The starting design is a 125-residue nanobody set against the bacterial hydroxyphenylacetyl-CoA thioesterase PaaI. All structures here are generated by a model, and the effects on binding are predicted from them, not measured.

Target sequence: MFAADEASQALGIKVLELKPGGALLEMTVSDTMVNGHGIAHGGFVFLLADTAFACACNYPGAVTVAASADITFVSPARIGEVLTARAVERHRYGRSGIYDVTVTCGERLVAEFRGNSRTLR

Starting binder: EVQLVESGGGVVQPGGSLRLSCAASGFTFSSNAMYWYRQAAGIERELIASISIDGDTDYVDSVKGRFTISRDNSENTMYLQMNSLRAEDTGLYYCAKLKPVDIARVRNLLELFYWGQGTLVTVSS

Backbone model:
């Protein structure tokens, strides 16, 4: 999962908590992530949420991939802000799982993400 | 420097109990999730239990109902109470905490953690 993901680029995403079905990640919005108004491109917010989702569904070692994902951007993320992504497993059924990721800055909601996973076994 | 020092291992008969401790230093203990892993001979380290920053606990199925993870933030110490021990619980038990590293810079799961040196638990008659 982690070592093979060269697409993730070194964005400063840190893992703060990790358990089966759950993860807590953190990322500071850097100057390379923002437009001319200092607002993060949505793709970086999505990548943070997607990384949290991947951690939650693959830990401690299952090979599990995304089947689908969607995100709703609720408020902008600005340069210098510390974003927190909390992934929680909502359901598991067979080889599939449903996960929610909430992205916040402090108490402010930045995005809501839902991922549907498939364990490949 | 982050230090994790496990203690409490020993030899015990099947059905017995042991309590492991992990003394932690070099970081803000109360702000970190903590983990117990074990390693049997010839096998990769495997997660046993975790305890979150907020005290929420999680266990792998093989130890649920037999093991209890806990923490004392005032003593910077994590514990693992192991009851109803079985031969398959034999192994080296490690205390672990997540490193503050960019996830993209690690090559495998074990590189996400600082590790103690381990304490040996042997369950045999």
């Amino acid at each position: 999962m982690f070592a093979a993901d060269e697409a993730s680029q070194a964005l400063g995403i840190k893992v703060l908590e990790l358990k089966p079905g759950g993860a807590l990640l953190e990322m500071t919005v850097s100057d390379t992530m923002v437009n001319g108004h200092g607002i993060a491109h949505g793709g970086f917010v999505f990548l943070l949420a997607d990384t949290a989702f991947a951690c939650a569904c693959n830990y401690p070692g299952a090979v599990t991939v995304a089947a689908s994902a969607d995100i709703t951007f609720v408020s902008p993320a600005r340069i210098g802000e510390v974003l927190t992504a909390r992934a929680v497993e909502r359901h598991r059924y067979g080889r599939s799982g449903i996960y929610d990721v909430t992205v916040t800055c402090g108490e402010r909601l930045v995005a809501e993400f839902r991922g549907n996973s498939r364990t490949l076994r | 420097e982050v230090q994790l020092v496990e203690s409490g291992g020993g030899v015990v008969q099947p059905g017995g109990s042991l309590r492991l401790s992990c003394a932690a230093s070099g970081f803000t203990f109360s702000s970190n999730a903590m983990y117990w892993y074990r390693q049997a001979a010839g096998i990769e380290r495997e997660l046993i239990a975790s305890i979150s920053i907020d005290g929420d606990t999680d266990y792998v199925d093989s130890v649920k109902g037999r093991f209890t993870i806990s923490r004392d933030n005032s003593e910077n110490t994590m514990y693992l109470q192991m009851n109803s021990l079985r031969a398959e619980d034999t192994g080296l038990y490690y205390c672990a905490k997540l490193k503050p590293v960019d996830i993209a810079r690690v090559r495998n799961l074990l590189e996400l953690f600082y590790w103690g040196q381990g304490t040996l638990v042997t369950v045999s008659s």

Numbering runs sequentially along each chain, not by an antibody scheme. The binder lies across a target strand, K14 to K19, and the neighbouring loops and helices. In its CDR3, L98 rests on target V15, L16 and E17, and D102 hydrogen bonds to the backbone of target G12. Binder I103 pairs backbones with target I13 and packs among target F2, I13, V15 and T51, while binder L109 meets target F2 and Y59.

Outside CDR3, binder Y35 hydrogen bonds to the backbone of target L18, and binder I53 and D58 meet target E17 and K19, respectively. Framework residues Y37 and L47 reach target Y59.

Round 1 makes A33V/D102N. Binder A33, in CDR1, only grazes target L16 and E17, while D102 bonds to the target's G12 backbone. The modeled complex suggests that the pair loosens binding relative to the starting design, which remains the baseline, the best design so far. V33 packs on target E17, but N102 bonds to the backbone of target Q9 instead of G12. Losing the original bond may outweigh the added packing.

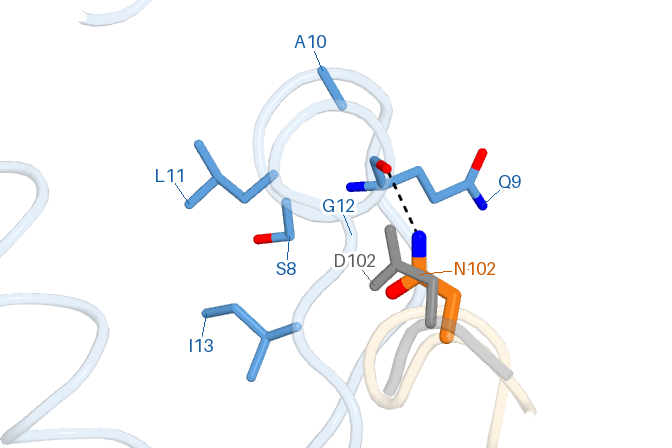
D102N beside target S8 to I13, with the old side chain in gray, the new one in orange and target residues in blue. The close-ups each come from a single predicted structure, whose polar contacts are dashed; the description keeps to bonds found in a majority of the models.

Round 2 tries D102R/R105H, replacing the same aspartate and a CDR3 arginine that has no steady target contact. After these changes, the binder is predicted to hold on far more loosely than the baseline does. The model cannot place it reliably, so there are no new contacts to read. A long, positive arginine is plausibly a poor substitute for a short carboxylate, which can accept hydrogen bonds from backbone NH groups.

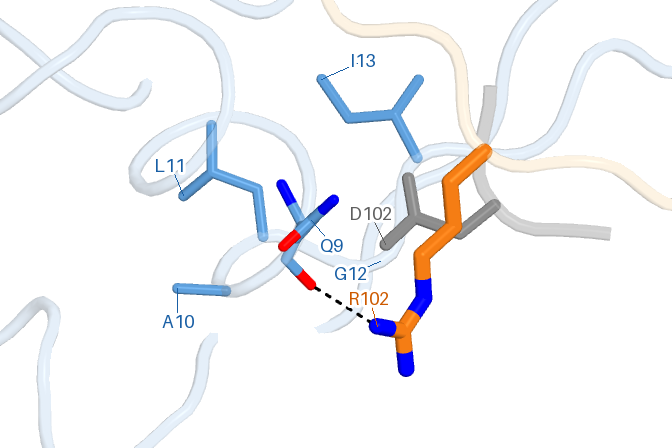
D102R with target residues Q9 to I13.

Round 3 brings A33Y/K99S. Binder A33 sits at the edge of target L16 and E17, and K99 in CDR3 just brushes target V15. With these changes, the complex is expected to form more readily, and both enter the baseline. Y33 packs on target E17, S99 stays marginal, and binder F113 gains contact with target L18. The aromatic ring probably spans a gap that alanine leaves open, though the serine may also contribute.

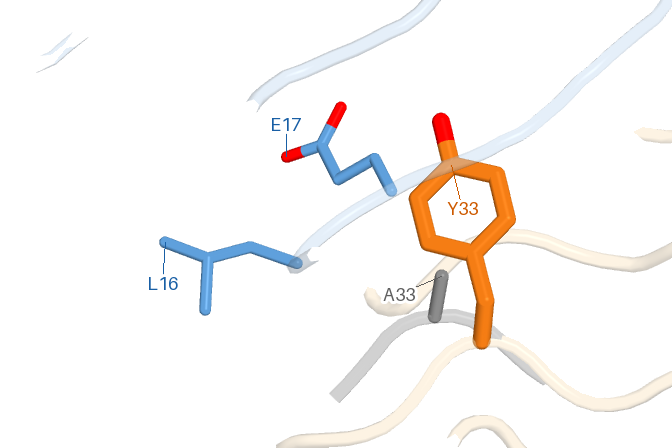
A33Y with target L16 and E17.

Round 4 concerns D58L/D102L. In the new baseline, CDR2's D58 lightly touches target K19, and D102 bonds to the backbone of target L11 and G12. The result is a far looser predicted binder. L58 packs on target P20 and L102 on target G12 and K14, but the aspartate's hydrogen bonds are gone, and binder L98 leaves target V15. Nonpolar contact seems a poor trade for polar bonds to this loop.

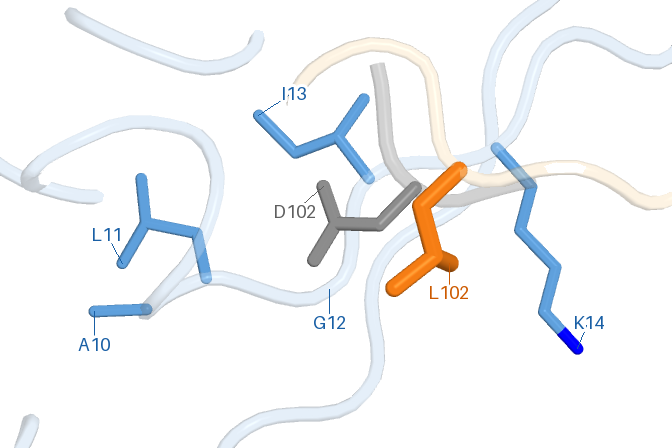
D102L with target residues A10 to K14.

Round 5 pairs S99G/D102N, changing a serine that skims target V15 and the aspartate bonded to target L11 and G12. The modeled complex suggests that this greatly loosens binding, and no dependable pose emerges. Glycine may make CDR3 more flexible just as asparagine weakens its attachment to the target loop.

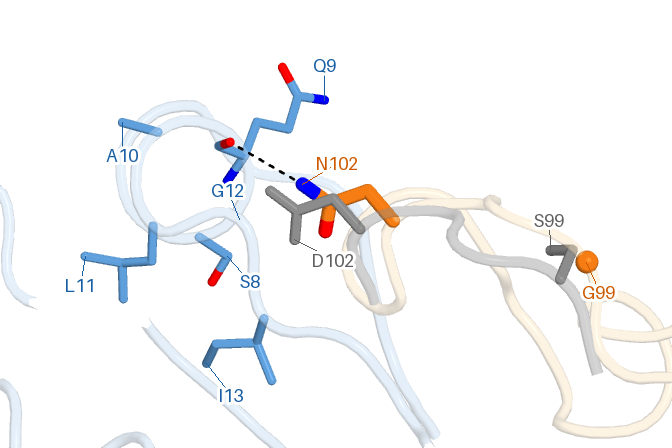
D102N and S99G with target residues S8 to I13.

Round 6 makes Y33S/D102N, replacing the ring on target E17 and the aspartate at target L11 and G12. Afterward, the binder is computed to hold on more loosely than the baseline. S33 hardly reaches E17. N102 stays against target G12 but bonds to the backbone of target Q9, while binder A104 and R105 pick up target S8 and Q9. Both the lost ring and the altered bonding could account for the decline.

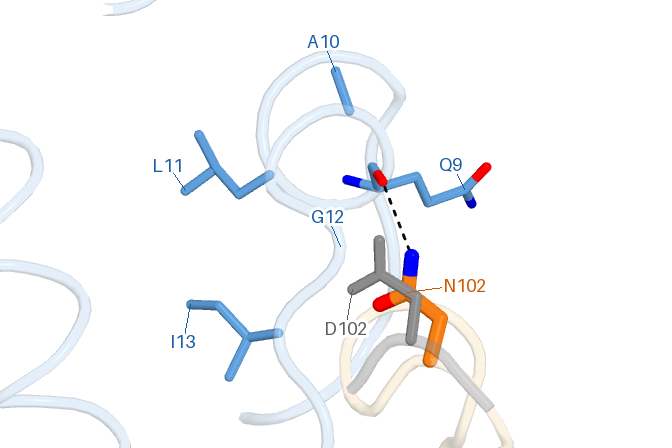
D102N with target residues Q9 to I13.

Round 7 is a single change, V106P, at a CDR3 valine in faint contact with target A3. With proline there, the complex is predicted to form far less readily. The pose shifts, bringing binder P106 and L109 onto target C55. Binder D102 loses its bond to target L11, and I103 loses its packing on target F2 and I13. Proline restricts the backbone and lacks an amide hydrogen, so it probably reshapes CDR3. A residue with little contact of its own can still matter to its neighbours.

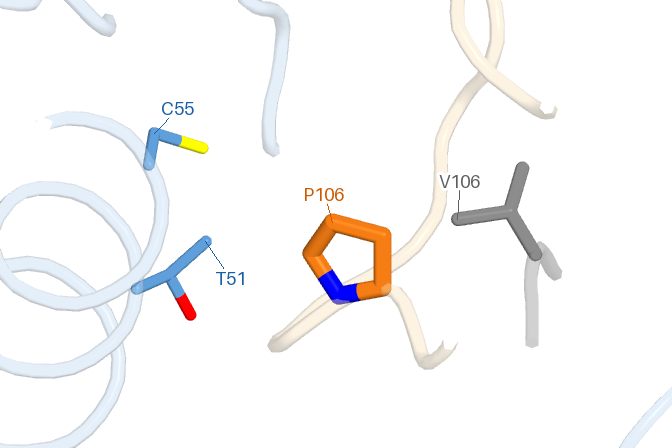
V106P near target T51 and C55, with the old binder laid onto the new pose.

Round 8 evaluates A104L, at a CDR3 alanine that packs on target L11. The result is a tighter predicted binder and becomes the baseline. L104 keeps that contact and extends to target I13, while binder L98 gains target L18. Because the change comes alone, the credit is clear. The likely reason is that leucine buries more of the target loop's nonpolar surface than a methyl group can.

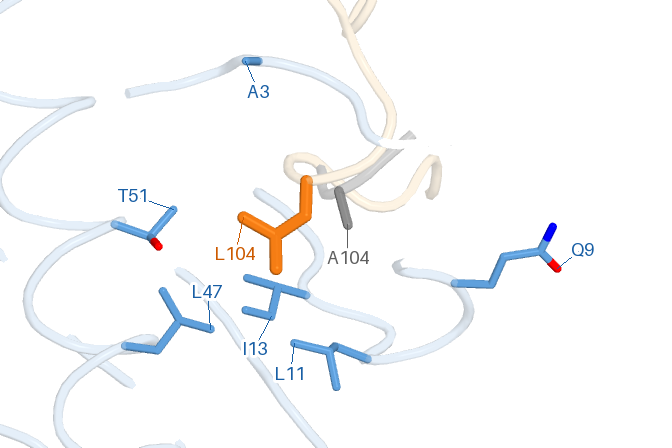
A104L with target residues including L11, I13, L47 and T51.

Round 9 tries L98E/L104V. Binder L98 lies on target V15, E17 and L18, and L104 on target L11 and I13. Modeling suggests that the pair greatly loosens binding, leaving the binder's placement uncertain. Glutamate would put a negative charge beside nonpolar side chains and the target's acidic E17, and the shorter valine may give up some packing. The two effects cannot be separated here.

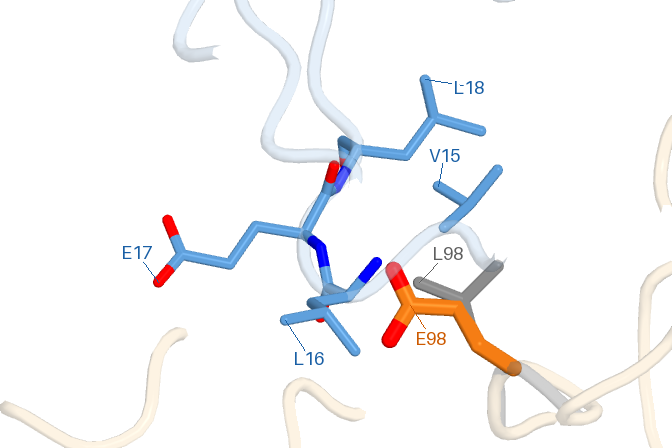
L98E beside target V15 to L18, with the variant laid onto the earlier design's pose.

Round 10 brings Y33E/D102V. Binder Y33 packs on target E17, and D102 now bonds to the backbone of target L11, G12 and I13. After these changes, the binder is expected to hold on far more loosely, and the model settles on no trustworthy pose. E33 may repel target E17, and valine's side chain cannot replace the aspartate's hydrogen bonds.

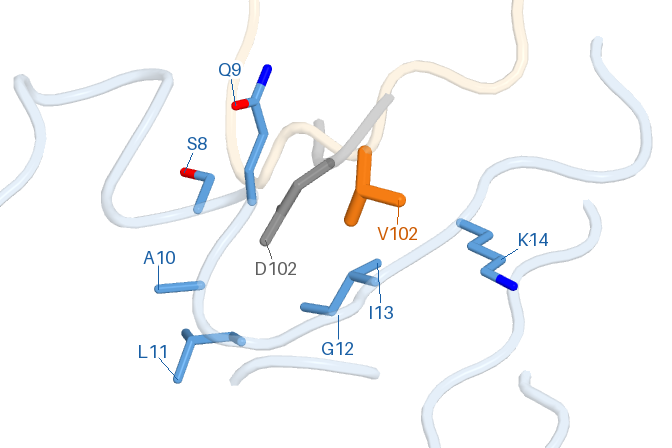
D102V with target residues S8 to K14.

Round 11 makes D102N/R105T, altering that same aspartate and an arginine that grazes target A4 and Q9. With this pair, the complex is predicted to form less readily. N102 still packs on target G12 but keeps only the bond to target I13. T105 makes no steady contact, and binder L104 loses target L11. Asparagine swaps an acceptor oxygen for a donor NH2 and drops the charge, which may explain why so similar a shape bonds differently here.

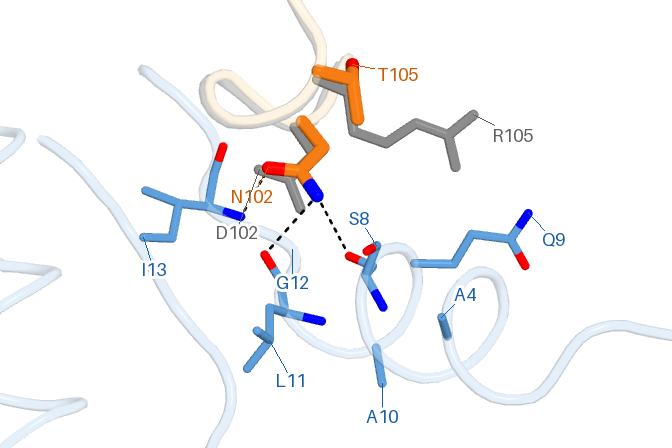
D102N and R105T with target A4 and S8 to I13.

Round 12 examines L112I, at a CDR3 leucine resting on target V15. The result is a looser predicted binder than the baseline. I112 still meets V15, and binder L104 gains target L47, but binder L98 loses target L18 and F113 loses target Y59. Branching nearer the backbone may nudge the surrounding side chains out of place.

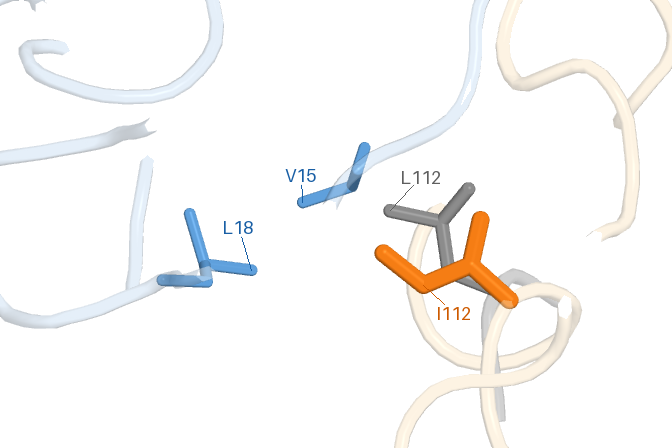
L112I with target V15 and L18.

Round 13 pairs S52Y/L109F. Binder S52, in CDR2, has no lasting target contact, and L109 packs on target Y59. The modeled complex suggests that the pair greatly tightens binding, and both changes join the baseline. Y52 reaches target K19, while F109 packs against target F2, C55, N58 and Y59. Binder Y33 also gains a hydrogen bond to target E17 and packing on target L18. Phenylalanine probably fills its hollow better than leucine, and tyrosine can lie along a lysine's hydrocarbon stem, but their separate shares are unknown.

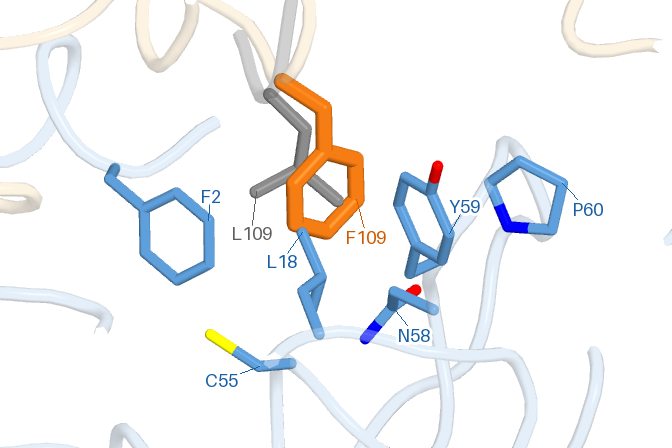
L109F with target residues including F2, C55, N58 and Y59.

Round 14 tries L104I, at the leucine covering target L11 and I13. After the change, the binder is predicted to hold on about as tightly as the baseline, which keeps its leucine. I104 touches the same residues, suggesting that this patch accepts either shape of a similarly sized nonpolar side chain.

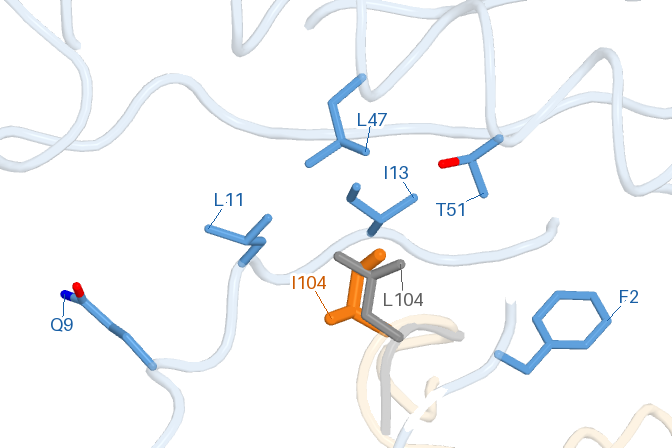
L104I with target residues including L11, I13 and L47.

Round 15 makes V101M, at a CDR3 valine on the fringe of target I13 and K14. With methionine, the complex is expected to form about as readily, and the baseline stays. M101 is just as peripheral, so its extra length apparently finds little to pack against.

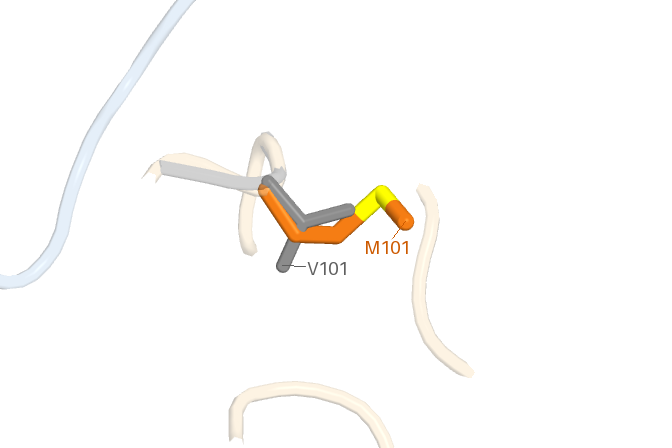
V101M, with no target residue close enough to be drawn.

Round 16 evaluates I103Y/F113Y. Binder I103 sits among target F2, I13, V15 and T51 and pairs backbones with target I13, while F113 packs on target Y59. The result is a far looser predicted binder with no reliable pose. Tyrosine may be too bulky and polar for the isoleucine's niche, although the added hydroxyl at binder position 113 could also be responsible.

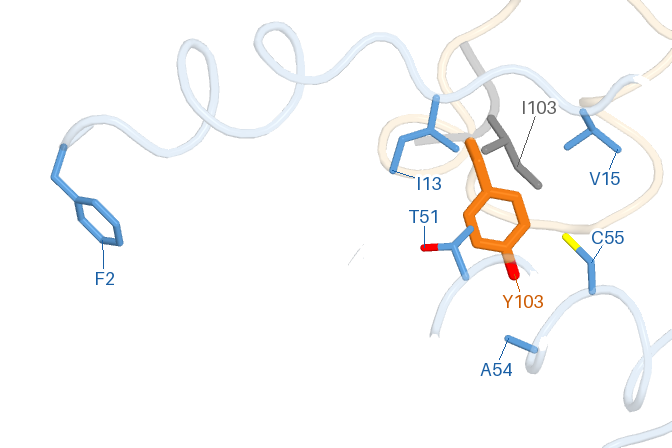
I103Y with target residues including F2, I13, V15 and T51.

The best design overall is the baseline from round 13. It carries A33Y/S52Y/K99S/A104L/L109F and is predicted to bind far more tightly than the start, with a confidently modeled interface.

Final binder: EVQLVESGGGVVQPGGSLRLSCAASGFTFSSNYMYWYRQAAGIERELIASIYIDGDTDYVDSVKGRFTISRDNSENTMYLQMNSLRAEDTGLYYCAKLSPVDILRVRNFLELFYWGQGTLVTVSS

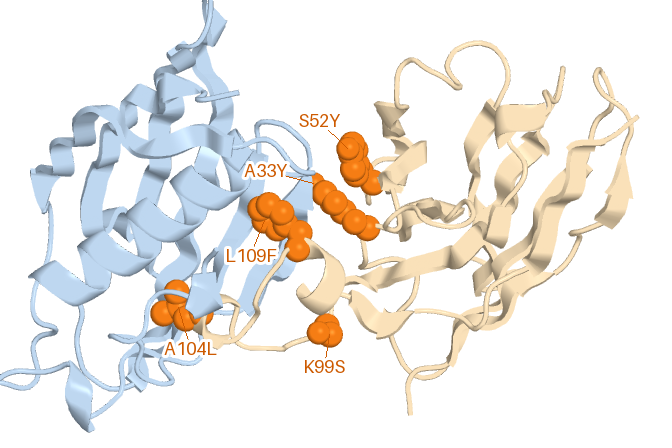
The whole final complex, with the target in pale blue, the binder in pale orange and the side chains that differ from the start as orange spheres.

For this target, the predictions favor a CDR3 that combines backbone hydrogen bonds with fitted nonpolar packing. Binder position 102 appears to want aspartate against the target's L11 to I13 loop. Every replacement fares worse, though each comes with a second change. Around it, binder I103 and L98 cover nonpolar patches, position 104 does better with leucine or isoleucine than alanine, and position 112 prefers leucine to isoleucine. Position 101 accepts valine or methionine.

The favored designs also carry aromatic rings, each introduced as part of a pair: binder Y33 at target E17 and L18, Y52 at target K19, and F109 among target F2, C55, N58 and Y59. Binder Y35 and Y37, never varied, keep their hydrogen bonds to target L18 and Y59. The predictions argue against proline at binder position 106 and, less directly, against acidic side chains at 33 or 98 near target E17, glycine at 99 and a large polar ring at 103.